Nanobody variants against a Streptomycetaceae zinc finger protein

The starting design is a 121-residue nanobody that rests its three CDR loops and part of its framework against helices and loops of a Streptomycetaceae zinc finger protein.

Target, possibly a single domain: MLHKMHAEYGDQGRSGPVARWHMVQDEKHVGLCGRDLPEDAATLDSTEWGRTEEPCCRQCGVVWFQSVPFLADEHDRSSYLNK

Starting binder: EVQLVESGGRLVRTGGSLRLSCAASGFTFRVALYGWFRQAPGKEREVVAAILASDGETWHADFVKGRFTISRDNAKNTVYLQMNSLKPEDTAVYYCAALVVVRRGSPKVYWGQGTQVTVSS

The predicted pose of the binder on its target:
Amino acid sequence: MLHKMHAEYGDQGRSGPVARWHMVQDEKHVGLCGRDLPEDAATLDSTEWGRTEEPCCRQCGVVWFQSVPFLADEHDRSSYLNK
Amino acid sequence: EVQLVESGGRLVRTGGSLRLSCAASGFTFRVALYGWFRQAPGKEREVVAAILASDGETWHADFVKGRFTISRDNAKNTVYLQMNSLKPEDTAVYYCAALVVVRRGSPKVYWGQGTQVTVSS
Repeated sequence: MLHKMHAEYGDQGRSGPVARWHMVQDEKHVGLCGRDLPEDAATLDSTEWGRTEEPCCRQCGVVWFQSVPFLADEHDRSSYLNK
Repeated sequence: EVQLVESGGRLVRTGGSLRLSCAASGFTFRVALYGWFRQAPGKEREVVAAILASDGETWHADFVKGRFTISRDNAKNTVYLQMNSLKPEDTAVYYCAALVVVRRGSPKVYWGQGTQVTVSS
């Protein structure tokens, strides 16, 4: 799995509620936004992005968006960009 | 079939306004984010604004903050970019994009064909 959600905690730390979810690439412990996250932070599958009661980091979402290259699908990037 | 269809791009004068539309259809997987990107000739594509599909939280790049506003009509699956106080530097092809989450897979981004915005002095 290339991406997982990792928890950021509030003032009560891990014993308190999740304050925000971040997107993390591979086995790292840093959000795509650059925030360091606990090595033992709770995780969720990336498909839960936007389904959690707690907010998702908007900057992680933006970086995630930018990280996916223009790849061939029904809208071939090369075809559109060359016109 | 998944489609993103942009419309509304045209020639406008400096200081003018435009509203771009992006109609989304055919998605079988959940869209996590919609966004607008732009690419000027000879430059790298850059993100302009994004909106979370679930709760409508928005993000705008600093170079457009206060001038552009992303929004979405959930009922119509249509994403908008309201562009005000346009400058010649805003001249670019604007692309609508959707980031789709896939269980146990890499995310996939779908792109529209783009719509040309040209801002004249």

Binder residues Leu33, Phe37, Ala50, Ala97, Leu99 and Val109 surround target Phe65, while CDR2 reaches target Gly50 and Arg58. Numbering runs sequentially along each chain, not by an antibody scheme. All structures and outcomes here are computed, not measured. Each step changes the binder and is compared with the baseline, the best design so far.

Binder Leu99 lies against target Trp64 and Phe65, and binder Arg104 grazes target Asp45. Is the interaction likely to be reinforced by p.Leu99Glu + p.Arg104Lys? No, likely undermined. No reliable pose emerges. A charge beside aromatic rings may be costly, though the two changes are not separated.

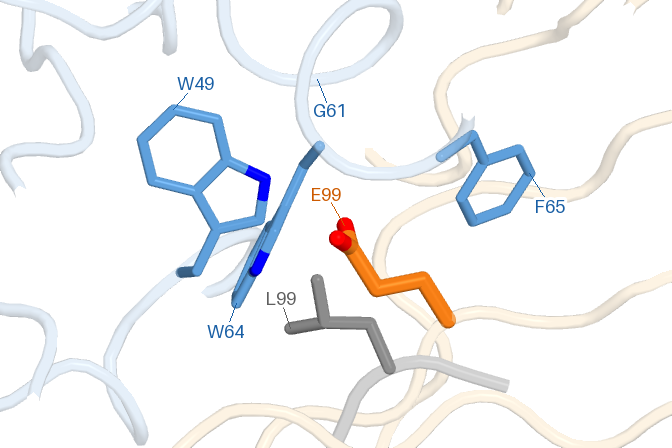
Close-up of p.Leu99Glu, with the old side chain gray, the new one orange, and target Trp49, Gly61, Trp64 and Phe65 blue. In every panel, a dashed line is a polar contact in that particular model; some don't hold up in repeat predictions, and the text doesn't count them.

In CDR1, Tyr34 only brushes target Phe65. Does p.Tyr34Phe leave predicted affinity intact? Yes, it stays about the same, and the baseline stands. Phenylalanine makes equally faint contact, suggesting the hydroxyl contributes little.

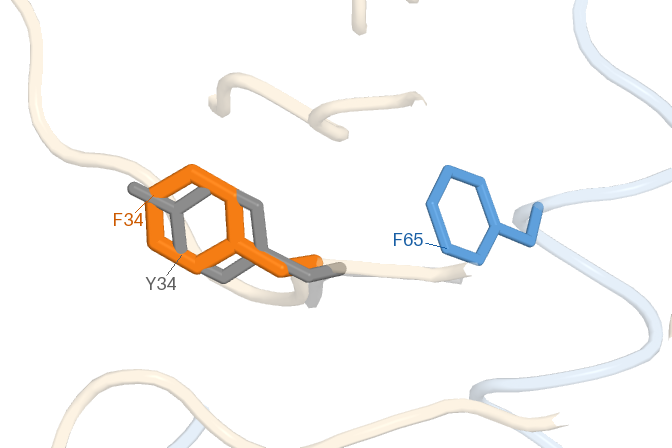
Binder p.Tyr34Phe with target Phe65.

Binder Gly35 and Ser106 lightly touch target Phe65 and Leu2, respectively. Is p.Gly35Ser + p.Ser106Tyr likely to strengthen binding? No, it probably weakens it. The binder's placement becomes uncertain. Either larger side chain could crowd its surroundings.

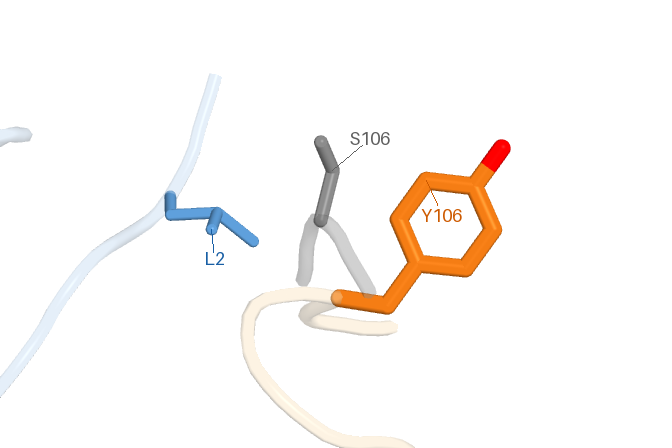
Binder p.Ser106Tyr with target Leu2.

Can p.Arg104Ile, at a CDR3 position that skims target Asp45, be regarded as beneficial? No, it is predicted to be inconsequential and is not kept. The pose shifts and isoleucine finds no lasting contact, so the arginine side chain seems dispensable here.

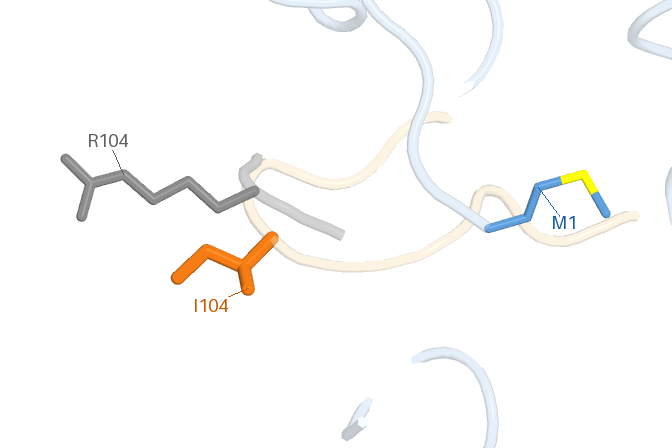
Binder p.Arg104Ile with target Met1.

In CDR3, Ala97 meets target Phe65, and Val101 meets target Thr47 and Trp64. Is the interaction likely to be reinforced by p.Ala97Trp + p.Val101Leu? No, likely undermined. The complex cannot be modelled confidently. Tryptophan may overfill the space beside target Phe65, although leucine could contribute.

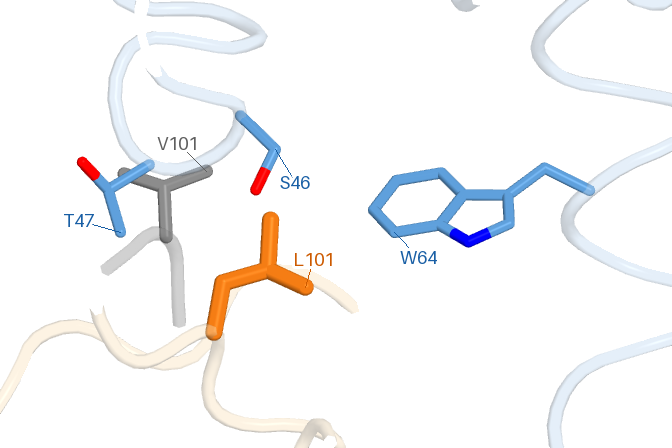
Binder p.Val101Leu with target Ser46, Thr47 and Trp64.

Does p.Ala97Gln, replacing just that alanine against target Phe65, leave predicted affinity intact? No, it drops. Again there is no dependable pose, suggesting that this spot poorly tolerates a longer, polar side chain.

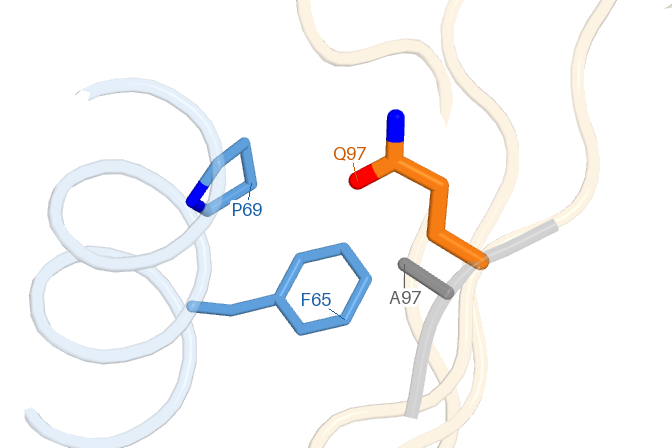
Binder p.Ala97Gln with target Phe65 and Pro69.

Leu33 in CDR1 rests on target Gly61 and Phe65. Is p.Leu33Tyr likely to strengthen binding? Yes, likely by a large margin, and this becomes the baseline. Tyrosine keeps those contacts and reaches target Trp49, with both packing and a hydrogen bond. A ring tipped with a hydroxyl plausibly suits this aromatic patch. Binder Phe37 and Leu52 also gain contact with target Gln66 and Gly50, respectively, while binder Thr58 loses its backbone hydrogen bond to target Arg58.

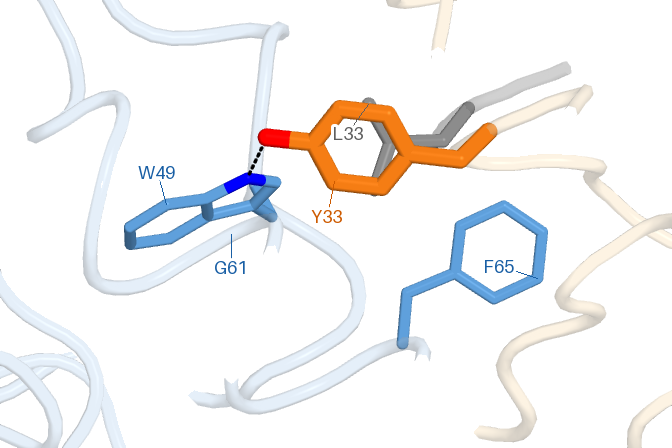
Binder p.Leu33Tyr with target Trp49, Gly61 and Phe65.

Pro107 in CDR3 sits against target Trp64 and Val68. Can p.Pro107Val be regarded as beneficial? No, it is predicted to be detrimental. In a shifted pose, valine retains only target Trp64. Binder Arg45 gains contact with target Phe70, but binder Arg104 loses a backbone hydrogen bond to target Asp45. The branched side chain may disturb how the loop lies.

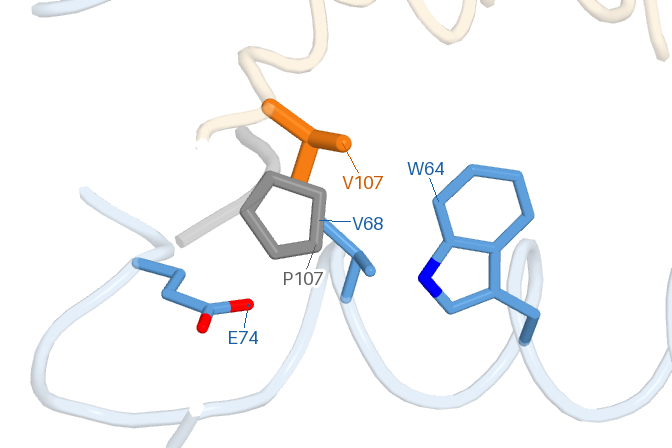
Binder p.Pro107Val with target Trp64, Val68 and Glu74.

Phe29 in CDR1 has no persistent target contact, while Glu57 in CDR2 leans on target Arg58 and forms a salt bridge with it. Is the interaction likely to be reinforced by p.Phe29Leu + p.Glu57Asp? Yes, likely reinforced, and both changes are carried forward. Leu29 stays off the target and Asp57 keeps the bridge. As the pose moves, binder Thr58 regains its backbone bond to target Arg58, and binder Leu99 loses target Val68. The shorter acid may let CDR2 settle closer, but neither change is tested alone.

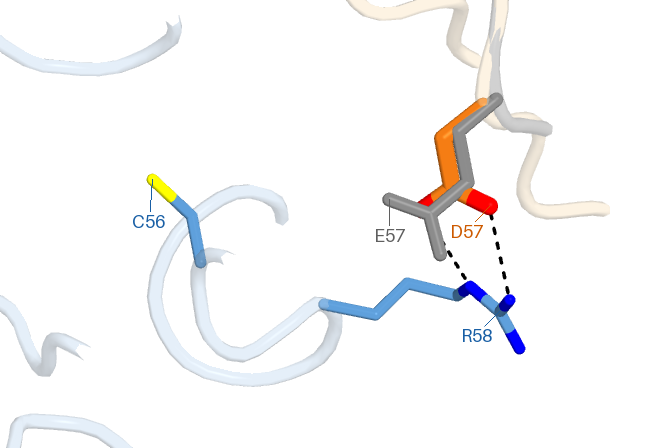
Binder p.Glu57Asp with target Cys56 and Arg58.

Binder Tyr33 engages target Trp49, Gly61 and Phe65, while binder Arg103 grazes target Asp45 and Thr47. Does p.Tyr33Leu + p.Arg103Gly leave predicted affinity intact? No, it drops sharply. Leucine loses the packing and hydrogen bond with target Trp49, and glycine only brushes target Thr47. Other contacts come and go. Given the earlier step at position 33 alone, losing tyrosine is probably the main cost.

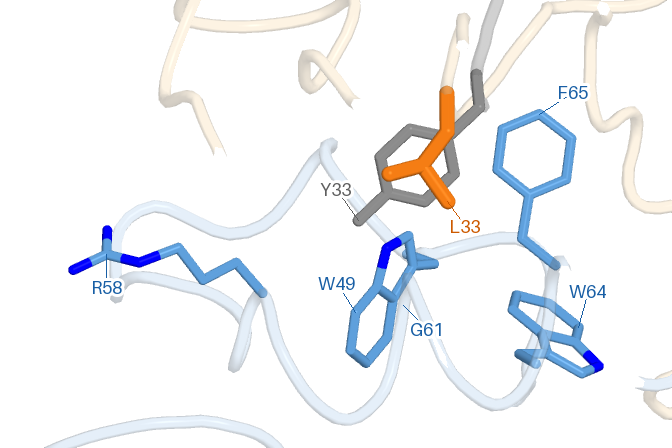
Binder p.Tyr33Leu with target Trp49, Arg58, Gly61, Trp64 and Phe65.

Val109 in CDR3 touches target Phe65 and Val68. Is p.Val109Ile likely to strengthen binding? No, it is probably neutral, so valine stays. Isoleucine has the same partners, and its extra carbon apparently fits without adding much.

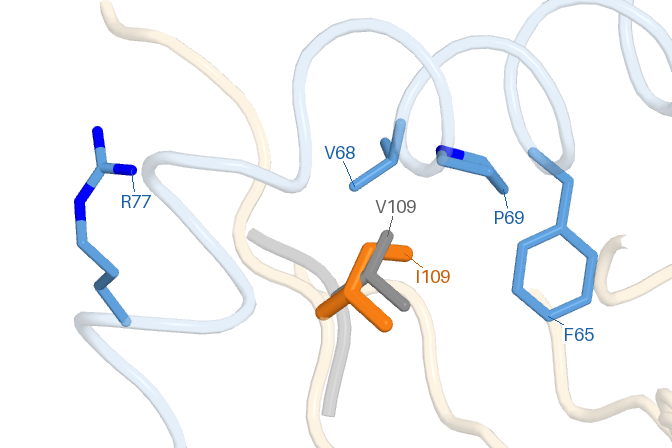
Binder p.Val109Ile with target Phe65, Val68, Pro69 and Arg77.

Ala32 in CDR1 makes no consistent contact with the target. Can p.Ala32Ile be regarded as beneficial? Yes, it is predicted to help, and it joins the baseline. Isoleucine reaches target Trp49 and Trp64, probably covering hydrophobic surface that alanine cannot. The pose adjusts: binder Pro107 gains target Thr47, binder Val101 leaves target Trp64, and binder Arg104 loses its backbone bond to target Asp45.

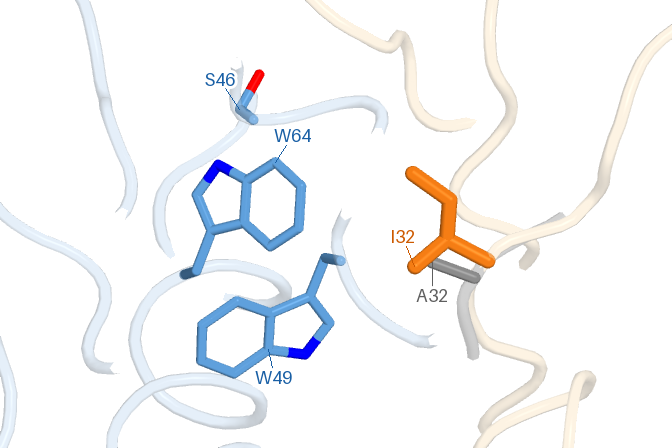
Binder p.Ala32Ile with target Ser46, Trp49 and Trp64.

Ser54 in CDR2 nestles against target Gly50 and hydrogen bonds to its backbone. Is the interaction likely to be reinforced by p.Ser54Thr? No, likely undermined. Threonine preserves those contacts, but the pose shifts, parting binder Trp59 from target Arg58 and binder Pro107 from target Thr47. The added methyl may be awkward so near the target backbone.

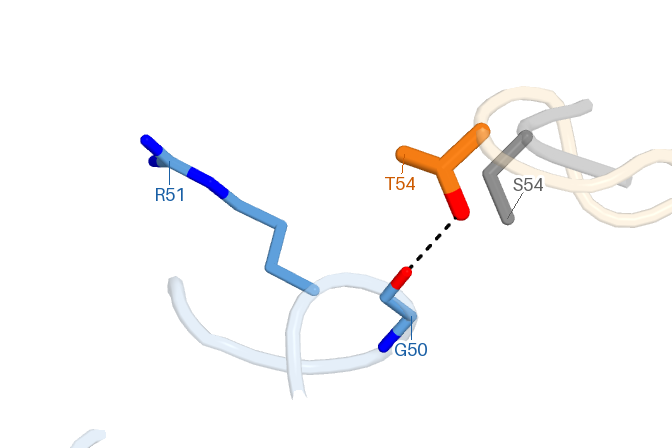
Binder p.Ser54Thr with target Gly50 and Arg51.

Leu52 in CDR2 also lies on target Gly50. Does p.Leu52Tyr leave predicted affinity intact? No, it falls steeply. Tyrosine contacts target Trp49 and Gly50 and hydrogen bonds to the latter's backbone, and CDR3 gains contacts too. Yet in the shifted pose, binder Ile32, Val47 and Ser54 lose their packing against target Trp64, Val62 and Gly50, respectively. The larger ring may displace a better overall fit.

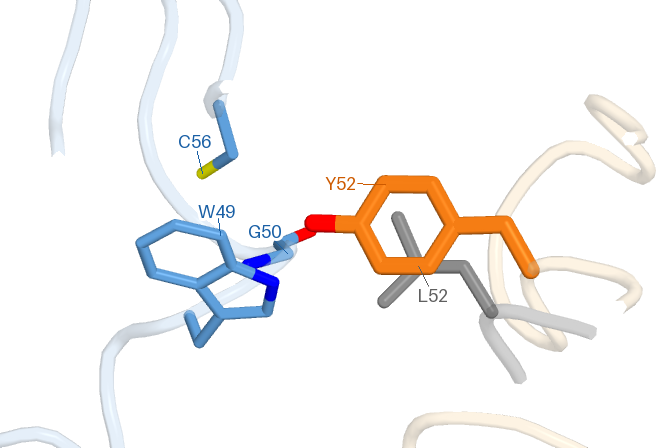
Binder p.Leu52Tyr with target Trp49, Gly50 and Cys56.

Binder Pro107 now rests on target Thr47 and Trp64. Is p.Pro107Ala likely to strengthen binding? No, it is probably neutral, and proline stays. Alanine keeps target Trp64, and binder Gly105 gains a backbone hydrogen bond to target Asp45. Compactness may matter more here than the proline ring, though valine faced a different baseline.

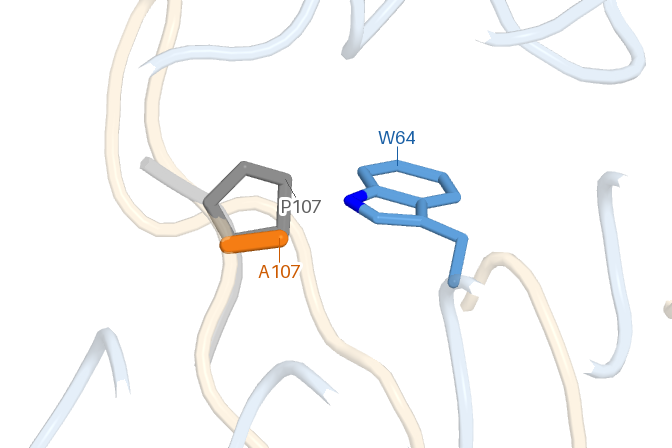
Binder p.Pro107Ala with target Trp64, the old binder laid onto the new pose.

Binder Leu52 and Ser54 both touch target Gly50. Can p.Leu52Tyr + p.Ser54Asn be regarded as beneficial? No, it is predicted to be strongly detrimental. Both new residues hydrogen bond to that glycine's backbone, but the pose moves, and binder Ile32, Tyr33 and Val47 lose packing against target Trp64, Trp49 and Val62, respectively. Tyrosine alone is already costly, and asparagine apparently offers no rescue.

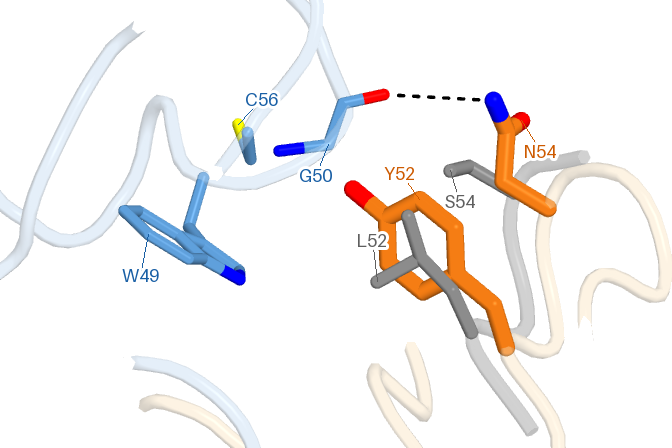
Binder p.Leu52Tyr + p.Ser54Asn with target Trp49, Gly50 and Cys56.

The best design overall carries p.Phe29Leu + p.Ala32Ile + p.Leu33Tyr + p.Glu57Asp. It has a confidently modelled interface and is predicted to bind far better than the start.

Final binder: EVQLVESGGRLVRTGGSLRLSCAASGFTLRVIYYGWFRQAPGKEREVVAAILASDGDTWHADFVKGRFTISRDNAKNTVYLQMNSLKPEDTAVYYCAALVVVRRGSPKVYWGQGTQVTVSS

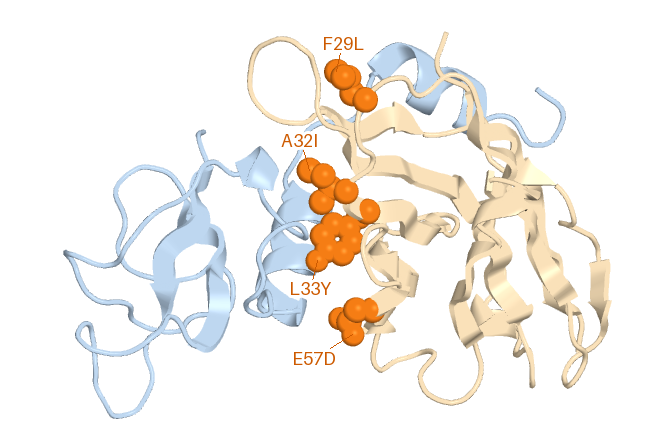
The final complex, target pale blue and binder pale orange, with side chains that differ from the start as orange spheres.

What does this target want from a binder? The predictions favor close hydrophobic cover of target Trp49, Trp64 and Phe65. On the binder, that means a hydrogen-bonding tyrosine at 33, isoleucine at 32, a small residue at 97 and aliphatic side chains at 99 and 109, with framework Phe37, Arg45 and Trp111 meeting target Phe70. Polar contacts complete the fit: binder Arg30 bonds to the backbone of target Thr47 and Trp49, binder Ser54 to that of target Gly50, and binder Asp57, favored together with Leu29, pairs with target Arg58.

The predictions argue against tyrosine at binder position 52, larger residues at 54 or 97, valine at 107 and, less certainly, a charge at 99. New hydrogen bonds do not appear to compensate for disturbed packing around the target's aromatic rings.